The binder covers a patch of Sciscionella dihydrofolate reductase where helices and loops surround a floor of strands, mixing hydrophobic side chains with charged ones. The binder is a nanobody of 119 residues, with three variable loops, CDR1 to CDR3. All structures and binding effects described here are predicted by computation, and none is measured.

Target: MTEIGLVAAVAENGVLGDRGGMPWKLPGDLARFKRFTLGHPIIMGRRTFESIGRPLPGRRNLVLSMGSGDPRVEWFSSLDQAVAAAGPGRAFVIGGATVYRAALPFADLVHLTRVHASPEGDTVWEPDLSAFTLAESTRYTEDEIPCTVELYRR

Starting nanobody: EVQLLESGGGLVQPGGSLRLSCAASGRISNIYSMAWFRQAPGKERELVSEITDDGRTYYADSVKGRFTISRDNSKNTLYLQMNSLKPEDTAVYYCNALVANGYIFRNYWGQGTLVTVSS

Predicted complex (target, then binder):
């Protein structure tokens, strides 16, 4: 059984990072991303993989696309196929918006960073987390942009 | 934004060595990794080596044992020591920084430095 986790950051207005990410530094988000995902398969859409431009080291990279591409990663035409290939243990969905939307109904946990700003952006995701319980919440208020780092569990 | 400036390319005989440098400036605190890519004439750009912000290193099979990537955090400078160079290493070498912010990744590229391995 694969435990599915999502790792995402959203602004107050629902904007996901867009066109090169948010312009602000989020405290510790790089360290948290690595802590969550190292040693676990990561699942992403083709556009997310193309923005990275190579496999992220230290973990299997599972990419959703109707075609295939870079032979250094594993390619799947559906989320179900990628999850089956990930095998037992935990796998993390790291974006983009289409993949987050497809995965949320099957997710067991969500690592969500809420960015307390309302930036412009054309990619919006407002997850319905009503089936989850907020297990952890840490607010960061001392940097350029305040954020709250949350963990939701089913 | 991140700005990257490469140096150290040139002409070298087979079996020789070169050391490439890349100075990074700008908003460097969110760099997930730095890397060297290369592009030979008529070929696609390929990853040569990568070093993460915590010091893990990765190498393409074609360069393992001959190339060494390193980073001097006090100078924000990336290096590639290239030993036992072969004609197939001839390429423009690009410095790259992968920035992660809000779990979104963006690549920044240098202008490139030409390495020619020829007798």
């Amino acid at each position: 059984m694969t435990e599915i986790g999502l790792v995402a950051a959203v602004a107050e207005n629902g904007v996901l990072g867009d066109r090169g990410g948010m312009p602000w530094k989020l405290p510790g988000d790089l360290a948290r991303f690595k802590r969550f995902t190292l040693g676990h398969p990561i699942i992403m859409g083709r556009r997310t993989f193309e923005s990275i431009g190579r496999p992220l080291p230290g973990r299997r990279n599972l990419v959703l696309s109707m075609g295939s591409g870079d032979p250094r990663v594993e390619w799947f035409s559906s989320l179900d196929q990628a999850v089956a290939a990930a095998g037992p243990g935990r796998a993390f969905v790291i974006g983009g918006a289409t993949v987050y939307r497809a995965a949320l109904p099957f997710a067991d946990l969500v690592h969500l960073t809420r960015v307390h700003a309302s930036p412009e952006g054309d990619t919006v995701w407002e997850p319905d987390l009503s089936a989850f319980t907020l297990a952890e919440s840490t607010r960061y208020t001392e940097d350029e942009i305040p954020c709250t780092v949350e963990l939701y569990r089913r | 934004e991140v700005q990257l400036l490469e140096s150290g390319g040139g002409l070298v005989q087979p079996g020789g060595s070169l050391r490439l440098s890349c100075a990074a400036s700008g908003r460097i605190s969110n760099i997930y990794s730095m890397a060297w890519f290369r592009q030979a004439p008529g070929k696609e750009r390929e990853l040569v080596s990568e070093i993460t912000d915590d010091g893990r290193t990765y190498y393409a099979d074609s360069v393992k044992g001959r190339f060494t990537i390193s980073r001097d955090n006090s100078k924000n400078t990336l290096y590639l020591q290239m030993n036992s160079l072969k004609p197939e290493d001839t390429a423009v070498y690009y410095c790259n920084a992968l920035v992660a912010n809000g779990y979104i990744f963006r690549n920044y590229w240098g202008q490139g430095t030409l390495v020619t391995v020829s007798s």

Numbering is sequential along each chain and follows no antibody scheme. Each design is compared with the parent sequence, the best one so far.

## Design 1: E50V/F105M

The paired edits E50V/F105M come out far behind the starting sequence in the prediction. Originally, binder E50 in CDR2 forms a salt bridge with target R54 and touches P57, while binder F105 in CDR3 lies against target F33, I52 and L56. The variant cannot be placed reliably on the target. Losing the charge, the aromatic ring or both could be responsible.

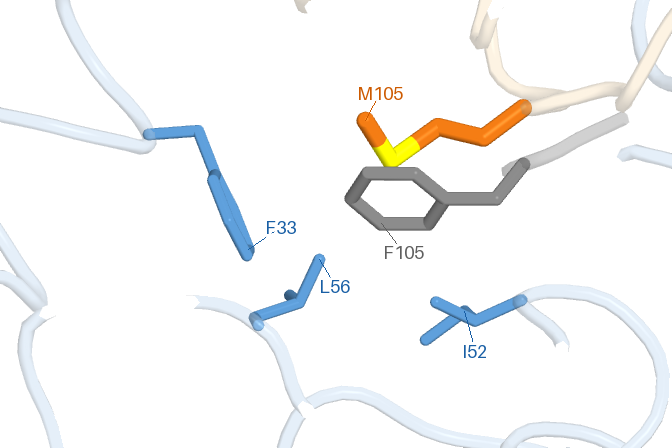
F105M laid onto the earlier pose, with the old side chain gray, the new one orange and target F33, I52 and L56 blue. Only one of the repeated predictions is pictured each time, with dashes for its possible hydrogen bonds; the description keeps to bonds found in a majority of the models.

## Design 2: Y32F

With Y32F in CDR1, predicted affinity is higher. The tyrosine rests against target L30, K34 and L56 and hydrogen bonds to R59. Phenylalanine gives up that bond but extends the packing to target F33, P57 and R59, suggesting that a plain ring suits this largely nonpolar site. Y32F enters the parent sequence.

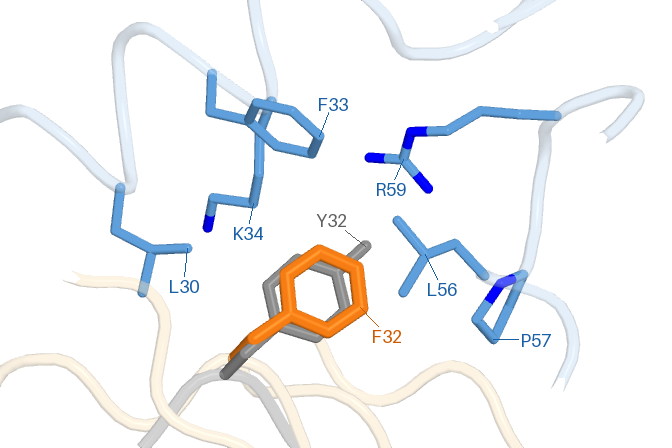
Y32F among target L30, F33, K34, L56, P57 and R59.

## Design 3: S33A

S33A lowers predicted affinity sharply. The CDR1 serine hydrogen bonds to target R54, which an alanine side chain cannot do, and no dependable binding mode emerges. This hydroxyl probably helps hold the arginine in place.

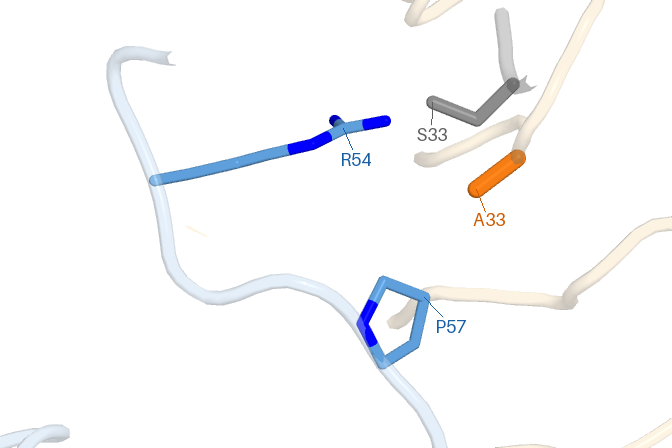
S33A beside target R54 and P57.

## Design 4: D53E

The CDR2 edit D53E comes out behind in the prediction. Both acids form a salt bridge with target K34, but only aspartate also packs against it. Binder F32 and G102 lose contacts with target P57 and D29, respectively, although others appear elsewhere. The longer side chain may shift the fit unfavorably.

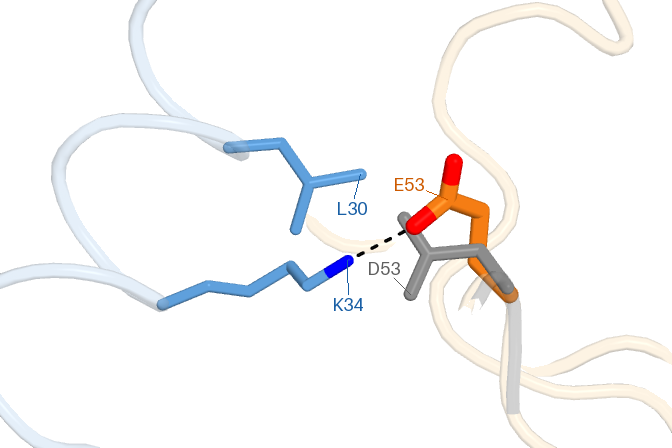
D53E near target L30 and K34.

## Design 5: L98R

Predicted affinity is much lower for L98R. The CDR3 leucine nestles against target I52 and R54, whereas the variant has no convincing placement. A likely cause is the positive charge introduced beside a hydrophobic residue and another arginine.

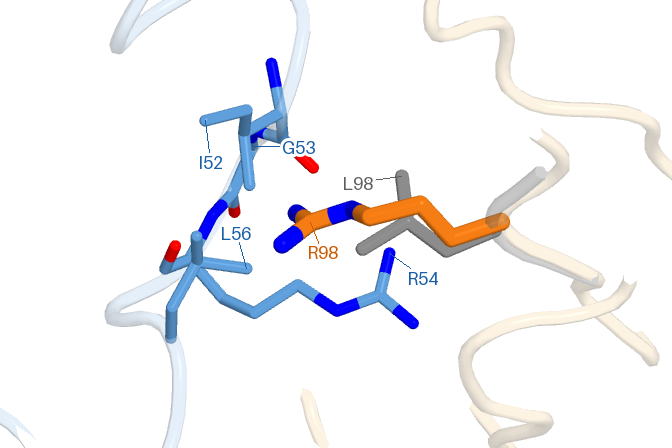
L98R laid onto the earlier pose, with target I52, G53, R54 and L56.

## Design 6: E50Q

E50Q falls behind the parent sequence in the prediction. Glutamine replaces the salt bridge to target R54 with a hydrogen bond, stays against P57 and adds a bond to the P55 backbone. Elsewhere, binder G102 and Y103 lose contacts with target D29, and binder F32 loses target P57. The cost could lie in these shifts as well as in the missing charge.

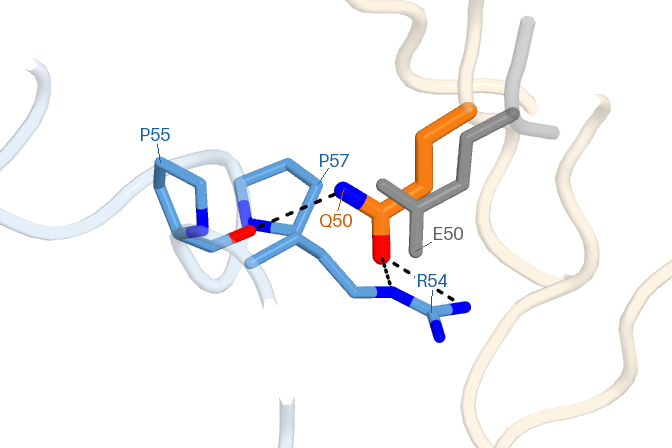
E50Q with target R54, P55 and P57.

## Design 7: Y103R

Y103R leaves predicted affinity about the same. The CDR3 tyrosine reaches target strand residues V7, A8 and A9, contacts D29 and F33, and hydrogen bonds to T113. Arginine keeps target V7 and F33, bonds to the V7 backbone and forms a salt bridge with D29. The new polar contacts may offset those lost, but the parent sequence keeps tyrosine.

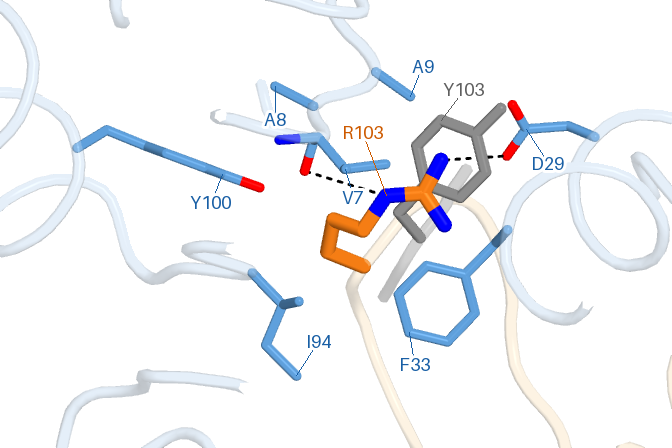
Y103R among target V7, A8, A9, D29 and F33.

## Design 8: A100P

A100P comes out far behind in the prediction. The CDR3 alanine only grazes target L30, so lost contact hardly explains why the variant lacks a reliable bound structure. Proline restricts the backbone and removes an amide hydrogen, which may distort the loop.

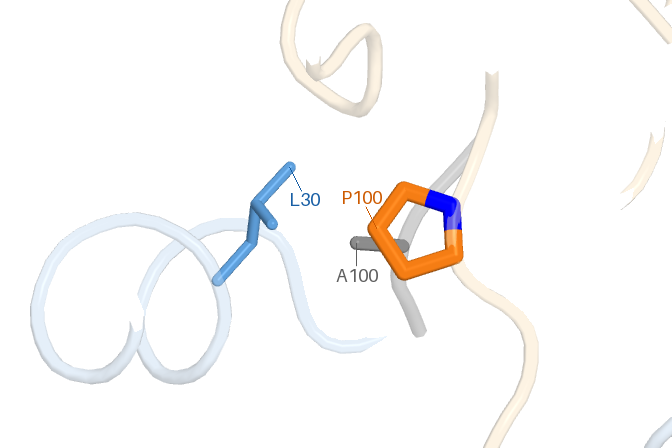
A100P next to target L30.

## Design 9: A100Q

At the same position, A100Q comes out ahead in the prediction. Glutamine reaches farther than alanine, packing against target L30 and F33 and hydrogen bonding to D29. It appears to fill unused space beside the helix. The parent sequence now carries Y32F/A100Q.

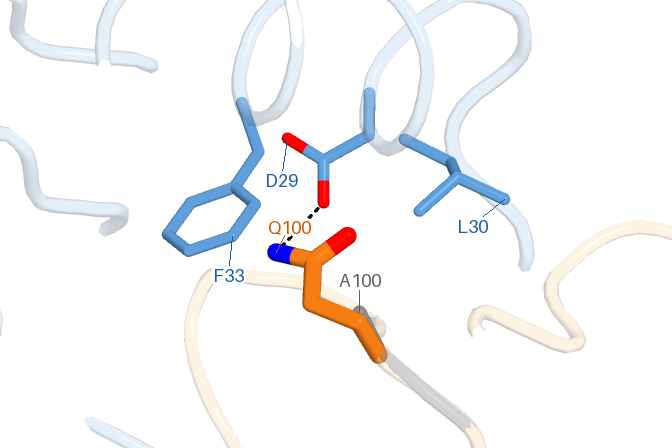
A100Q beside target D29, L30 and F33.

## Design 10: F32Y

The reversion F32Y gives much lower predicted affinity. Tyrosine regains the hydrogen bond to target R59 in place of packing against it, keeps the ring's other partners and adds target K34. Binder E50 loses contact with target P57. These changes do not explain so large a drop, but both comparisons at this position favor phenylalanine, perhaps because the hydroxyl is costly to remove from water.

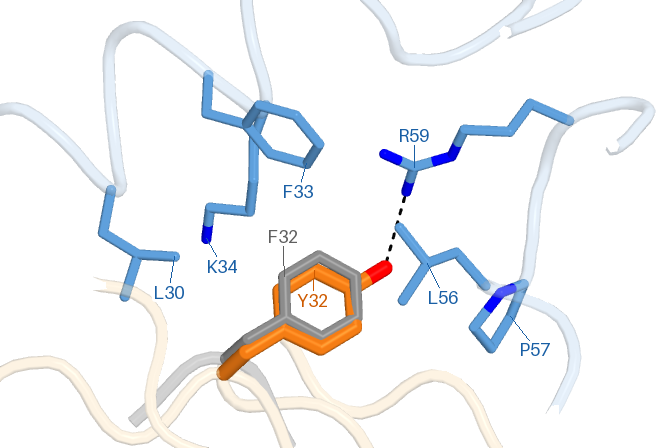
F32Y surrounded by target L30, F33, K34, L56, P57 and R59.

## Design 11: V99T/Q100L

Together, the CDR3 edits V99T/Q100L raise predicted affinity. Neither valine nor threonine at binder position 99 makes lasting contact with the target. Leucine at 100 retains the packing against target L30 and F33 without the bond to D29, and binder Y103 gains a hydrogen bond to target R32. A better hydrophobic match is plausible, although neither edit is tested alone. Both join Y32F in the parent sequence.

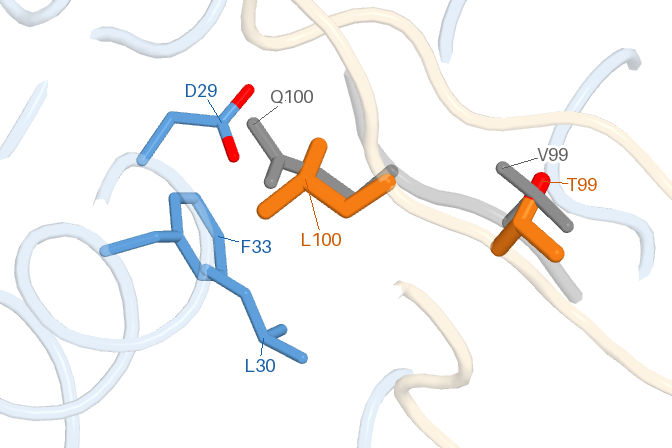
V99T/Q100L with target D29, L30 and F33.

## Design 12: R27D

R27D comes out about level in the prediction and is not carried forward. The CDR1 arginine lies against target K25, and aspartate adds a salt bridge to that contact. Such a pair may gain little if water competes for both charges.

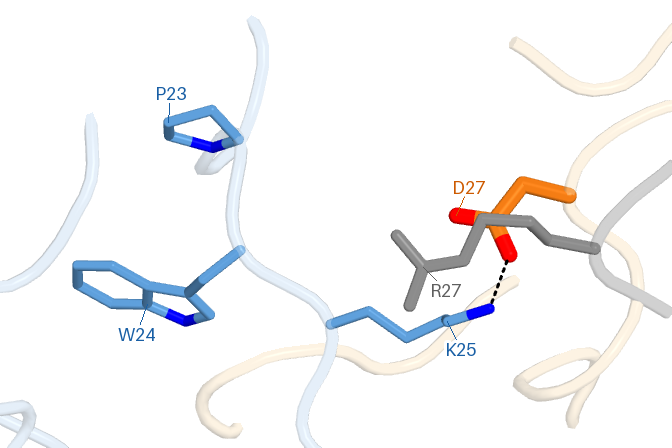
R27D near target P23, W24 and K25.

## Design 13: I104L

Predicted affinity is essentially unchanged by I104L. This CDR3 side chain trades contact with target G17 for contact with M22. The target loop seems to accommodate either isomer, and isoleucine stays.

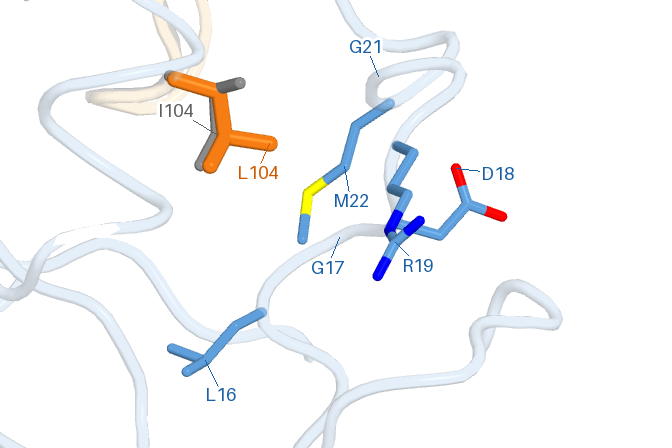
I104L beside the target loop that includes G17, D18 and M22.

## Design 14: I31F/N96G

The design with I31F/N96G falls far behind in the prediction. Binder position 31 in CDR1 only brushes target L30 with either side chain, while glycine at 96 in CDR3 removes a hydrogen bond to target R54. That loss, or added backbone flexibility, is a reasonable suspect, but a cost from the bulkier phenylalanine cannot be excluded.

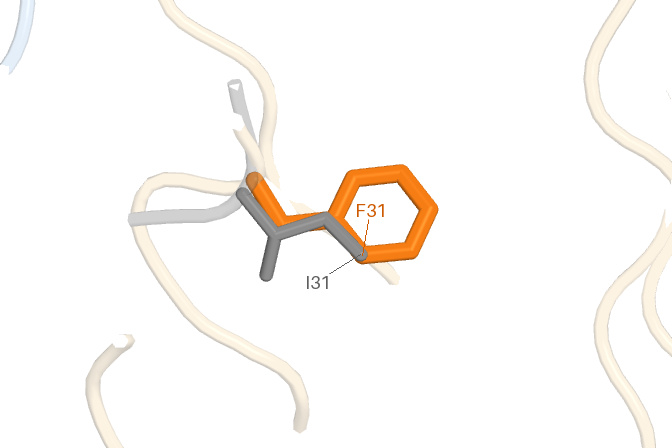
I31F, with no target residue close enough to be drawn.

## Design 15: N96Q

Predicted affinity is lower with N96Q. Glutamine preserves the hydrogen bond to target R54, but binder framework residue F37 no longer touches that arginine. The longer amide may hold it in a less favorable position.

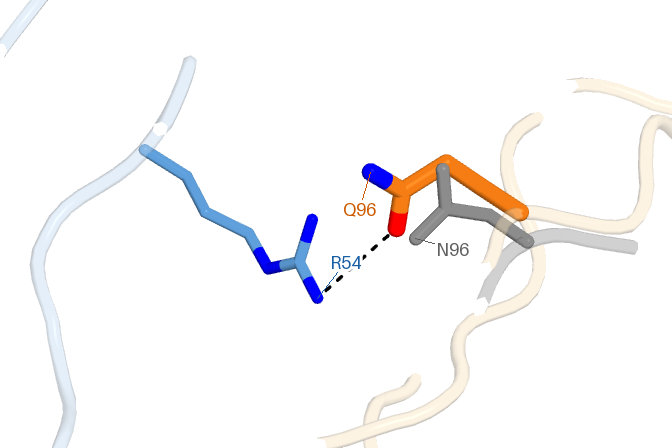
N96Q next to target R54.

## Design 16: N30T

N30T makes no appreciable difference to predicted affinity. Asparagine and threonine at this CDR1 position both rest against target K25, so the contact apparently does not require an amide. The parent sequence keeps asparagine.

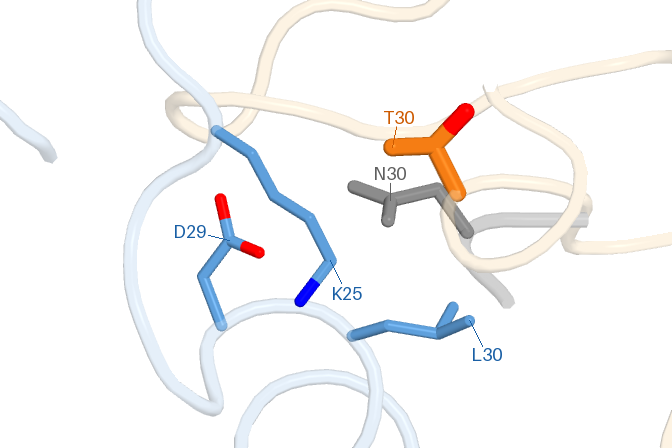
N30T with target K25, D29 and L30.

## Design 17: R27E

R27E roughly ties with the parent sequence in the prediction and is not kept. Glutamate loses the arginine's contact with target K25, and binder I104 loses target G17. Taken with R27D, this suggests that charge at binder position 27 matters little.

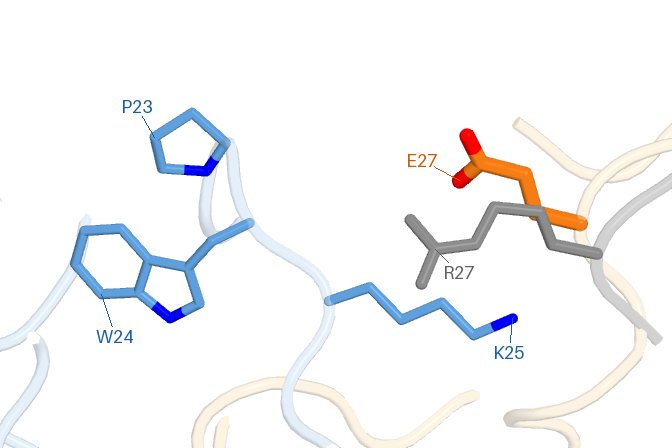
R27E near target P23, W24 and K25.

## Design 18: E50Q

Made on the current parent sequence, E50Q leaves predicted affinity about where it was. Glutamine again exchanges the salt bridge for hydrogen bonds to target R54 and the P55 backbone. Binder Y103 loses its bond to target R32, but the contacts with target D29 survive, which may explain the difference from design 6. Glutamate is retained.

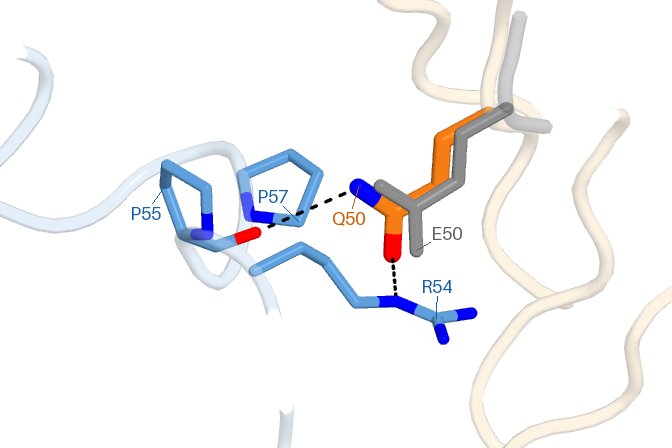
E50Q beside target R54, P55 and P57.

## What the target wants

The best sequence is design 11, which carries Y32F/V99T/A100L relative to the start. Its predicted affinity is much higher than the starting nanobody's, and its interface is modelled with confidence.

Final nanobody: EVQLLESGGGLVQPGGSLRLSCAASGRISNIFSMAWFRQAPGKERELVSEITDDGRTYYADSVKGRFTISRDNSKNTLYLQMNSLKPEDTAVYYCNALTLNGYIFRNYWGQGTLVTVSS

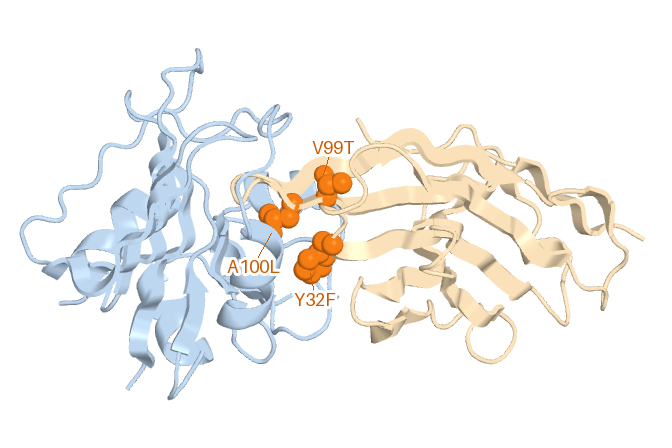
The final complex, with the target pale blue, the binder pale orange and the side chains changed by Y32F/V99T/A100L as orange spheres.

The predictions favor nonpolar side chains over target L30, F33, I52 and L56. The binder supplies phenylalanine at 32 and 105 and leucine at 98 and 100. Position 100 appears to reward reach beyond alanine, although leucine's advantage over glutamine is seen only together with V99T.

Around target R54, they favor a closely fitted polar network: serine at binder position 33, asparagine at 96 and glutamate at 50, where glutamine is level in one background and behind in another. Binder F37 and N107 also contact this arginine, and binder N101 bonds to the backbone of a target loop, but these three are untested. At binder position 103, either tyrosine or arginine can reach the target's strands and D29.

Binder positions 27, 30 and 104 tolerate the edits tried, without gain. The predictions argue against tyrosine at 32, alanine at 33, longer side chains at 53 or 96, arginine at 98 and proline at 100, and against the pairs E50V/F105M and I31F/N96G.